We started from an antibody Fv of 228 residues, a heavy and a light variable domain, for which no reliable placement on the target could be predicted. That target was 3-isopropylmalate dehydratase from Flavobacteriaceae, or possibly one domain of it. Every structure and outcome here came from computed assessments of the interface, and no affinity was measured.

The target sequence was: MIQIKDKNGENVEVANLTQAIEQADYFRNFAHSDKLFEKFDRKRQAYWQDMYEKLVAISNLDVEQTKK

The starting design was: VH: EVQLQQSGVELVRAGSSVKMSCKASGYSFDDYTQNWVKQRPGQGLEWIGYNLPGNVFKTYNEKFKGKTTLTVDKSSNTAYMQLRSLTSEDSAVYFCARINQEGAPIEDTYWGQGTTLTVSS VL: DIQMTQIPSSLSASLGDRVSISCRASQDIFGALNWYQQKPDGTIKLLIYFSSTLASGVPSRFSGSGSGTDYSLTISNLEQEDIATYFCQQGGMQPSTFGGGTKLEIK

Computed backbone of the complex, before any changes:
Amino acid sequence: MIQIKDKNGENVEVANLTQAIEQADYFRNFAHSDKLFEKFDRKRQAYWQDMYEKLVAISNLDVEQTKK
Amino acid sequence: EVQLQQSGVELVRAGSSVKMSCKASGYSFDDYTQNWVKQRPGQGLEWIGYNLPGNVFKTYNEKFKGKTTLTVDKSSNTAYMQLRSLTSEDSAVYFCARINQEGAPIEDTYWGQGTTLTVSS
Amino acid sequence: DIQMTQIPSSLSASLGDRVSISCRASQDIFGALNWYQQKPDGTIKLLIYFSSTLASGVPSRFSGSGSGTDYSLTISNLEQEDIATYFCQQGGMQPSTFGGGTKLEIK
């Protein structure tokens, strides 16, 4: 179980790093077709972009440790 | 026809644990958060936390972090909430809900019927 | 955490009246504000999502407005079935938070 601080400073538990990266990738690219949501969608994309970057960074550290 | 069917009324002793369920149907279970909300008699609503199905992400309201464990079973489209070390303060109606959250589509919200928990001394 | 201040906490009105309930967020929630109705039997249903969009099957006498931090629910032509407690909920920032509720009574 991995613990990550999200963009809002809240602790988020992550059970499966590979699946978490896939889900964060989906959400960081998601936008509603209705322009009503445009400002909200940008905020949410920024949240998931931050999460994605943190998860990928953890994944890269795992790979580097395994090579050693 | 989105449905969230919650488990039945719970009467439990203080100090014990309880696990309640919320079975989802009528939508893609993996694409939405499964939220839990507490309502004490005559009081407002408190968000407890959510799972994103697959146990990929869990987020808890800090107030409930030591009290609760949220899990899902993707094969049965069922979310679970376990409450431990029960006291009278835990007596409440507990709702599961698909509600608007940062990190999920926001326009569709649905609520289960609620599970009443009574904690006896 | 975003605090949601909902006023009034209760109100009493007559059939046919027009009433308004307000919610203020402690910071911008980008329009992600829902209104819920909780009937006396405890069941909760969505009335308004994303500030002003009427949920399916909800009568047009319900309307929502607002942006940024300030939002309101208006109920026109109050009917007996509108006896309920009303809650706002923000979904713009985690964790999601609720207003304290407004108990509506018909006198």
């Amino acid at each position: 179980m991995i613990q990550i601080k999200d963009k809002n400073g809240e602790n988020v538990e992550v059970a499966n790093l590979t699946q978490a990266i896939e889900q964060a990738d989906y959400f960081r690219n998601f936008a509603h077709s209705d322009k009503l949501f445009e400002k909200f969608d940008r905020k949410r994309q920024a949240y998931w972009q931050d999460m994605y970057e943190k998860l990928v960074a953890i994944s890269n550290l795992d790979v580097e440790q395994t090579k050693k | 026809e989105v449905q969230l069917q919650q488990s039945g009324v719970e009467l439990v002793r203080a100090g014990s644990s309880v696990k309640m369920s919320c079975k989802a149907s009528g939508y893609s279970f993996d694409d939405y958060t499964q939220n839990w909300v507490k309502q004490r008699p005559g009081q407002g609503l408190e968000w407890i936390g959510y799972n994103l199905p697959g146990n990929v992400f869990k987020t808890y309201n800090e107030k409930f972090k030591g009290k609760t464990t949220l899990t899902v079973d993707k094969s049965s489209n069922t979310a679970y909430m376990q409450l431990r070390s029960l006291t009278s303060e835990d007596s409440a109606v507990y709702f599961c809900a698909r509600i608007n959250q940062e990190g999920a589509p926001i326009e569709d919200t649905y609520w289960g019927q609620g599970t009443t928990l009574t904690v006896s001394s | 955490d975003i605090q949601m201040t909902q006023i009034p906490s209760s109100l009493s009105a007559s059939l046919g009246d027009r009433v308004s309930i307000s919610c203020r967020a402690s910071q911008d929630i980008f329009g992600a504000l829902n209104w819920y109705q909780q009937k006396p039997d405890g069941t909760i249903k969505l009335l308004i999502y994303f500030s002003s969009t009427l949920a399916s099957g909800v009568p047009s006498r319900f309307s929502g407005s607002g942006s940024g931090t300030d939002y309101s629910l208006t109920i026109s032509n109050l009917e007996q079935e509108d006896i309920a407690t009303y809650f706002c909920q923000q979904g713009g920032m985690q964790p999601s938070t609720f207003g304290g509720g407004t108990k509506l009574e018909i006198k």

Numbering ran sequentially along each chain, without an antibody scheme. Each round made substitutions in the best design so far, the current lead.

Round one was heavy Phe57Leu/Ala104Pro, in CDR-H2 and CDR-H3, where neither old residue had contacts we could trust. Predicted binding improved, and this became the current lead. Heavy Leu57 settled among target Val12, Val14, Ala20, Trp48 and Met51, while heavy Pro104 met target His32, Phe37 and Phe40. Both plausibly suited these largely nonpolar patches, though their contributions could not be separated.

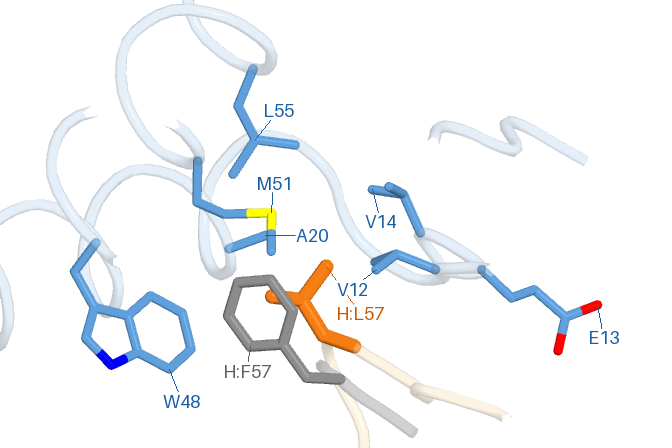
Heavy Phe57Leu is shown near target Val12, Val14, Ala20, Trp48 and Met51, with the old side chain gray, the new one orange and target residues blue. Throughout, dashed lines are the polar contacts of just the one model drawn; the text follows the consensus of the predictions, so the two can differ.

Round two tried light Gly91Ser/Gly92Asn in CDR-L3. The Gly91 backbone had hydrogen-bonded to target Arg44, and Gly92 had grazed target Phe40, Lys43 and Arg44. In the prediction, the pair seemed to hurt binding badly. No dependable placement remained, perhaps because the loop needed glycine's flexibility or small size at position 91.

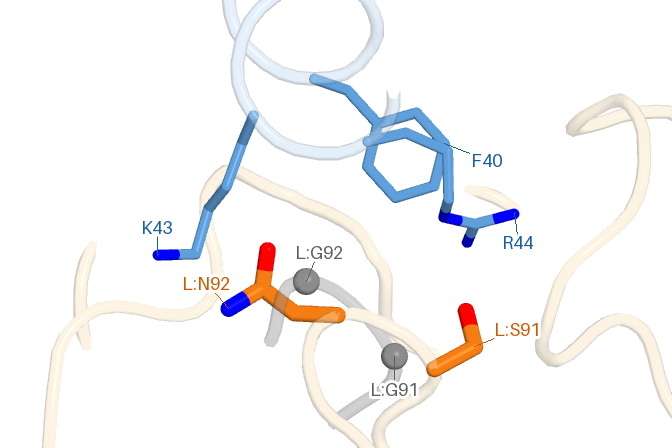
Light Gly91Ser/Gly92Asn is shown with target Phe40, Lys43 and Arg44.

Round three combined heavy Leu52Glu/Leu57Met with light Phe30Glu/Gly91Arg. Both leucines had touched target Trp48, light Phe30 in CDR-L1 had lain against target Lys39, Phe40 and Lys43, and light Gly91 had bonded to target Arg44. This variant was computed to bind less tightly than the current lead. Its placement was uncertain, but replacing nonpolar contacts with charges was a plausible cost.

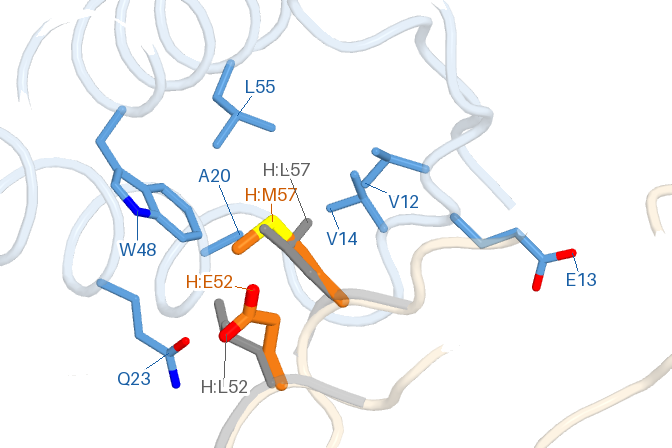
Heavy Leu52Glu/Leu57Met is shown with target Val12, Val14, Gln23 and Trp48.

Round four paired heavy Lys58Ala with light Phe30Tyr. The CDR-H2 lysine had held target Glu13 through packing, a salt bridge and a backbone hydrogen bond, while the phenylalanine had covered the helix around target Phe40. Following these substitutions, the target was expected to be bound far worse. New contacts could not be assigned; lost packing at heavy 58 or an awkward hydroxyl at light 30 might have contributed.

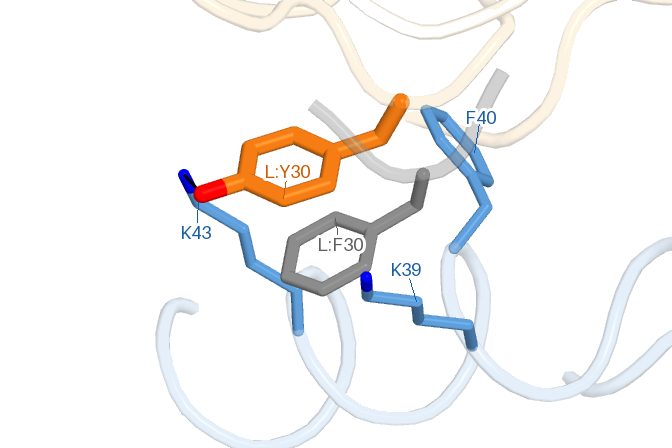
Light Phe30Tyr is shown with target Lys39, Phe40 and Lys43.

Round five brought heavy Asn55Asp/Leu57Ser and light Phe50Tyr/Pro95Ala. Heavy Asn55 had brushed target Ala15, and heavy Leu57 had occupied its nonpolar patch. Light Phe50, in CDR-L2, had touched target Leu36 and Phe37, and light Pro95 target Glu10. Our model suggested that the set greatly hindered recognition, leaving no clear pose. A small polar serine seemed a poor replacement for leucine, although it was not tested alone.

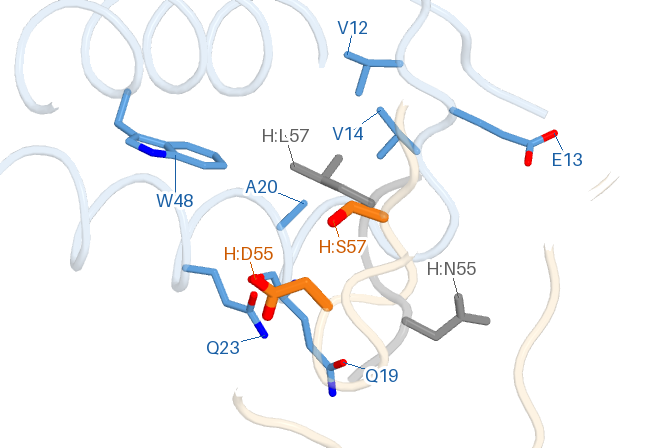
Heavy Asn55Asp/Leu57Ser is laid onto the earlier pose, near target Val12, Val14, Ala20 and Trp48.

Round six was light Phe30Gly/Phe50Tyr, changing rings that together had spanned target Leu36, Phe37, Lys39, Phe40 and Lys43. The variant was expected to bind less tightly than the current lead. It could not be placed reliably, possibly because one ring had vanished from that helix and the other had become more polar.

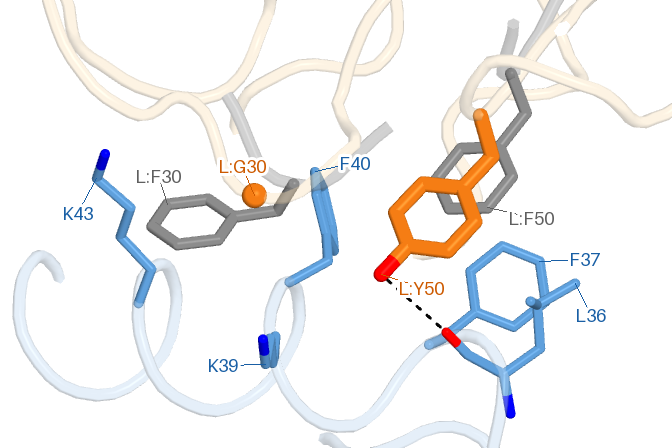
Light Phe30Gly/Phe50Tyr is shown with target Leu36, Phe37, Lys39, Phe40 and Lys43.

Round seven tried light Phe30His/Ala32Pro, at CDR-L1 positions that had both rested against target Phe40. Predicted binding weakened sharply. With the pose unresolved, we could only infer that histidine was too polar or that proline distorted the loop.

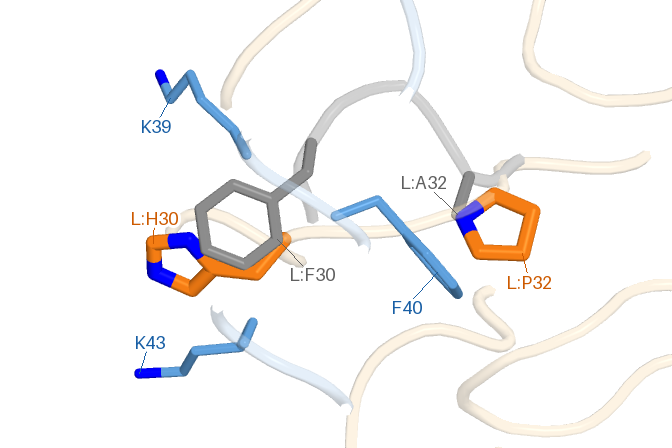
Light Phe30His/Ala32Pro is laid onto the earlier pose, beside target Lys39, Phe40 and Lys43.

Round eight joined heavy Pro104Tyr to light Gly92Tyr. The proline had met target His32, Phe37 and Phe40, and the glycine had skimmed target Phe40, Lys43 and Arg44. As modelled, the pair seemed to hurt binding. No trustworthy contacts emerged, though two bulky rings might have crowded the same stretch of target.

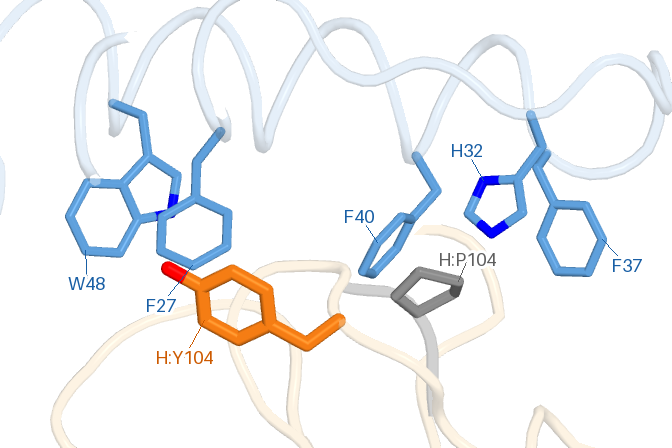
Heavy Pro104Tyr is laid onto the earlier pose, near target His32, Phe37 and Phe40.

Round nine was heavy Val56Gln/Gln101Leu/Gly103Glu/Pro104Ser. Val56 had paired its backbone with target Ala15 and Asn16 and nestled against target Gln19, Ala20 and Gln23. Heavy Gln101 and Gly103 had made backbone hydrogen bonds to target Arg44, and the proline had met its aromatic patch. The variant was computed to bind far less tightly and had no settled pose. Lost nonpolar packing or a reshaped CDR-H3 could have been responsible.

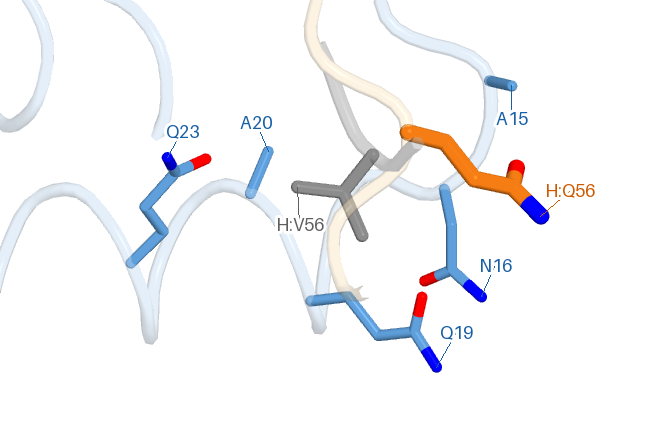
Heavy Val56Gln is shown with target Ala15, Asn16, Gln19, Ala20 and Gln23.

Round ten combined heavy Lys58Ser with light Met93Thr, whose old side chains had reached target Glu13 and Lys43, respectively. Following this change, the target was predicted to be bound worse. The placement was again uncertain, and the shorter side chains may have offered too little packing surface.

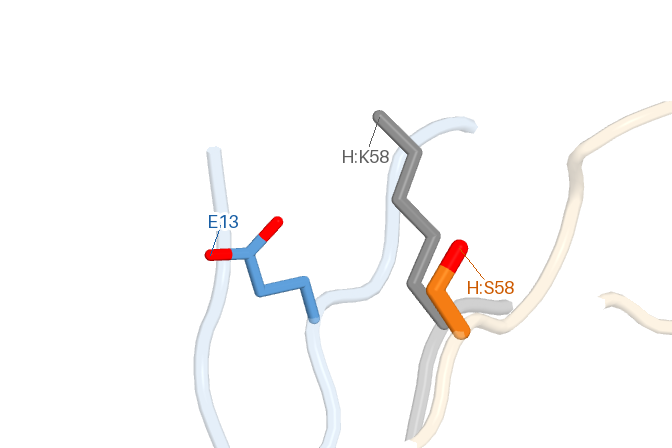
Heavy Lys58Ser is shown with target Glu13.

Round eleven, still built on the round-one design, was light Gly31Tyr/Gln94Pro. Gly31 had lacked a steady contact. Gln94 had leaned on target Arg44 and Tyr47, hydrogen-bonding to the latter and, through its backbone, to target Asn8. Our model suggested that the pair greatly enhanced recognition, and it became the current lead.

Light Tyr31 now reached target Leu36, while light Pro94 kept the old contacts except the hydrogen bond to target Tyr47. Elsewhere, heavy Glu102 gained backbone hydrogen bonds to target Arg44 and Trp48. Wider coverage of the helix and a stiffer CDR-L3 were both plausible explanations.

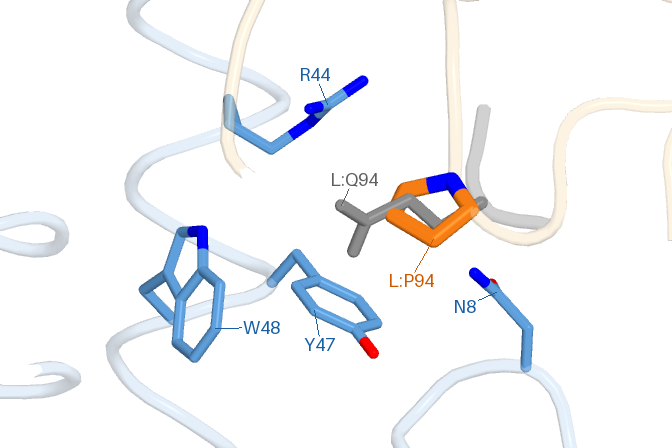
Light Gln94Pro is shown with target Asn8, Arg44, Tyr47 and Trp48.

Round twelve brought heavy Lys58Ile/Pro105Asp and light Ala32Gly/Gly92Leu. Heavy Lys58 had engaged target Glu13, while heavy Pro105 had no steady partner. Light Ala32 had touched target Phe40, and the light Gly92 backbone had bonded to target Arg44. The variant was expected to bind more tightly, so all four substitutions were carried forward.

Light Leu92 kept its backbone bond and added packing against target Phe40 and Lys43, while light Gly32 only grazed that phenylalanine. Heavy Ile58 retained packing and backbone pairing with target Glu13 without the salt bridge. Heavy Asp105 found no steady partner, but heavy Glu102 gained a salt bridge to target Arg44. The added interactions probably outweighed those lost, though no single substitution could be credited.

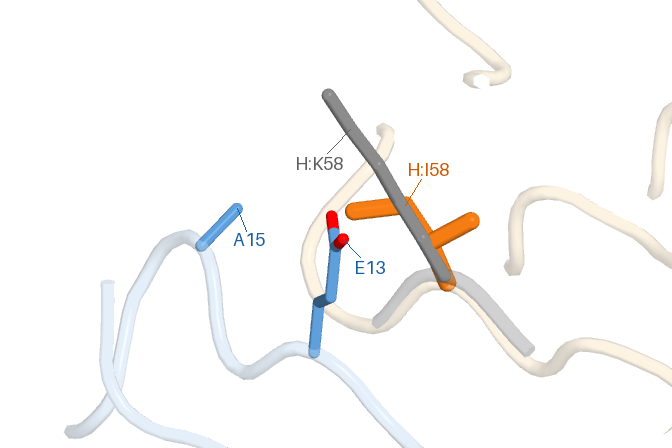
Heavy Lys58Ile is shown with target Glu13 and Ala15.

Round thirteen tried light Phe30Ile/Phe50Ile, replacing the rings that lay along the target helix from Leu36 to Lys43. Predicted binding weakened relative to the current lead. Light Ile30 kept the same partners, but light Ile50 held only target Phe37, losing Leu36 and Phe40. That suggested the reach of a ring mattered at light 50.

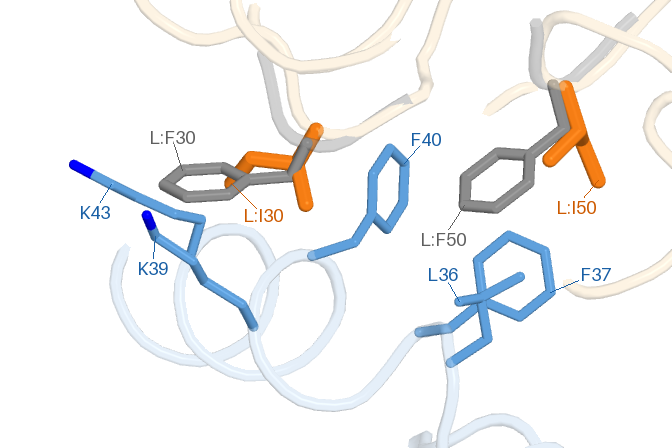
Light Phe30Ile/Phe50Ile is shown with target Leu36, Phe37, Lys39, Phe40 and Lys43.

Round fourteen combined heavy Pro53Asn/Gln101Asp/Pro104Met with light Gly32Ala. Heavy Pro53 had contacted target Gln23, and heavy Pro104 by then sat against target Phe30. Heavy Gln101 and light Gly32 had brushed target Arg44 and Phe40, respectively. The set seemed to matter little for predicted binding and was not kept. Heavy Asp101 formed a salt bridge with target Arg44, and heavy Met104 reached target Phe27 and Trp48. Heavy Val56 lost some packing, however, so gains and losses may have cancelled.

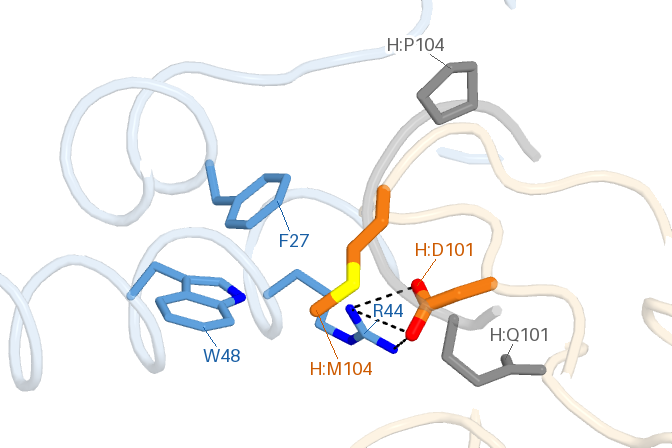
Heavy Gln101Asp/Pro104Met is shown with target Phe27, Arg44 and Trp48, the old binder laid onto the new pose.

Round fifteen paired heavy Glu102Ile with light Tyr31Phe. The glutamate had lain against target Phe27 and Trp48, hydrogen-bonding to the latter and forming a salt bridge with target Arg44. The tyrosine had touched target Leu36. This variant was computed to bind less tightly than the current lead. Both new residues preserved the packing, but isoleucine could not replace the carboxylate's polar bonds, which was the likeliest cost.

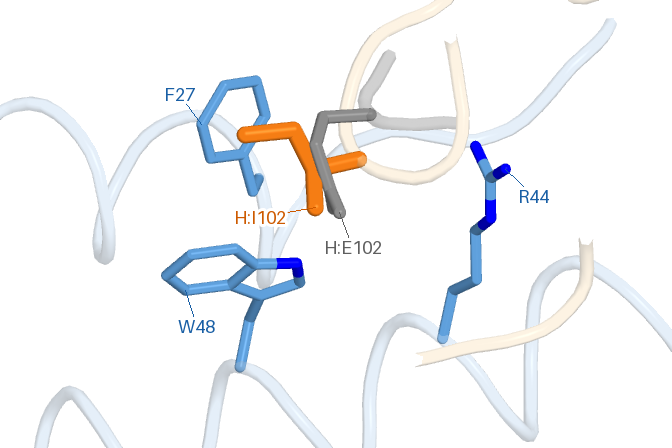
Heavy Glu102Ile is shown with target Phe27, Arg44 and Trp48.

Round sixteen was heavy Pro53Val/Gly103Asn. The proline had met target Gln23 through packing and a backbone hydrogen bond, and the glycine had skimmed target Phe27, Phe30 and His32. Following these substitutions, the target was expected to be bound worse. Heavy Asn103 rested on target Phe30, but heavy Val53 lacked the hydrogen bond and heavy Glu102 lost its packing against target Trp48, perhaps because both loops shifted.

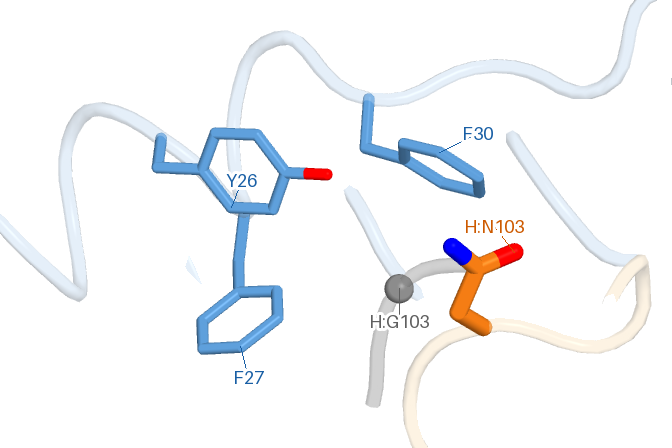
Heavy Gly103Asn is shown with target Tyr26, Phe27 and Phe30.

Round seventeen joined heavy Pro104Val to light Tyr31Phe, where the old residues had touched target Phe30 and Leu36, respectively. Our model suggested that recognition was essentially unaffected, and the current lead stayed. Heavy Val104 made a backbone hydrogen bond to target His32, and light Phe31 still met target Leu36, so the tyrosine hydroxyl appeared dispensable.

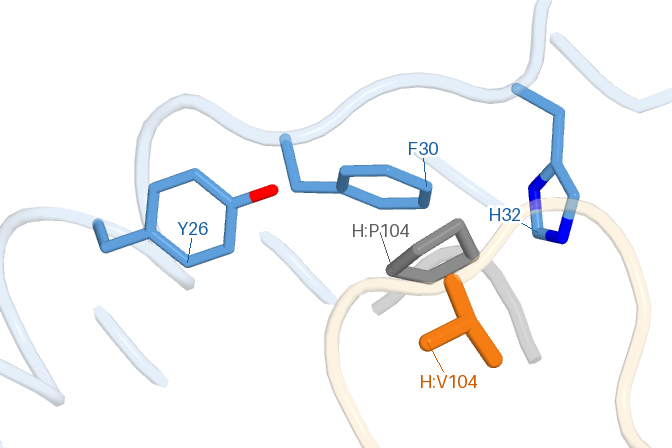
Heavy Pro104Val is shown with target Tyr26, Phe30 and His32.

The best design overall was therefore that of round twelve, carrying heavy Phe57Leu/Lys58Ile/Ala104Pro/Pro105Asp and light Gly31Tyr/Ala32Gly/Gly92Leu/Gln94Pro. It had a confidently modelled interface and was predicted to bind far better than the start.

Its sequence was: VH: EVQLQQSGVELVRAGSSVKMSCKASGYSFDDYTQNWVKQRPGQGLEWIGYNLPGNVLITYNEKFKGKTTLTVDKSSNTAYMQLRSLTSEDSAVYFCARINQEGPDIEDTYWGQGTTLTVSS VL: DIQMTQIPSSLSASLGDRVSISCRASQDIFYGLNWYQQKPDGTIKLLIYFSSTLASGVPSRFSGSGSGTDYSLTISNLEQEDIATYFCQQGLMPPSTFGGGTKLEIK

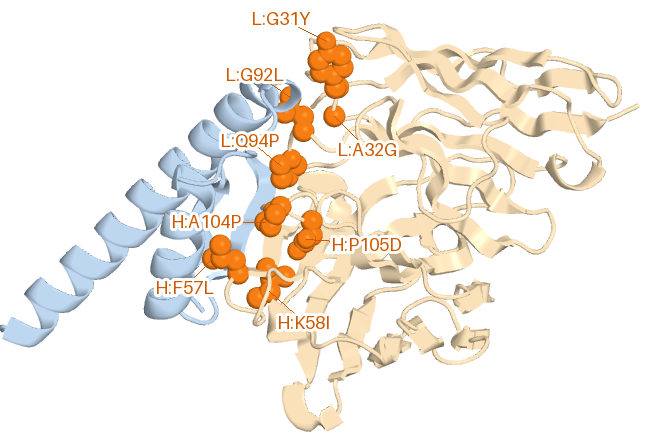
The whole final complex is shown with the target pale blue, the binder pale orange and side chains differing from the start as orange spheres.

So what did this target want? The predictions favored a binder whose backbone in and just after CDR-H2 paired with target Asn11, Glu13, Ala15 and Asn16. Aliphatic side chains suited heavy 56 to 58, notably Leu57 in the patch around target Val14 and Trp48. Along the target helix from Leu36 to Tyr47, they favored light-chain phenylalanines at 30 and 50, an aromatic ring at 31, leucine at 92 and proline at 94. In CDR-H3, they favored glutamate at heavy 102, facing target Arg44 and Trp48, while heavy 104 accommodated proline, methionine or valine.

They disfavored variants with small residues at heavy 58, more polar replacements at heavy 52, 56 and 57 or light 30 and 50, or side chains in place of the glycines at light 91 and heavy 103. Since substitutions always came in groups, each preference remained an inference, but together they pointed to broad nonpolar coverage held in register by backbone hydrogen bonds, with an acidic partner for target Arg44.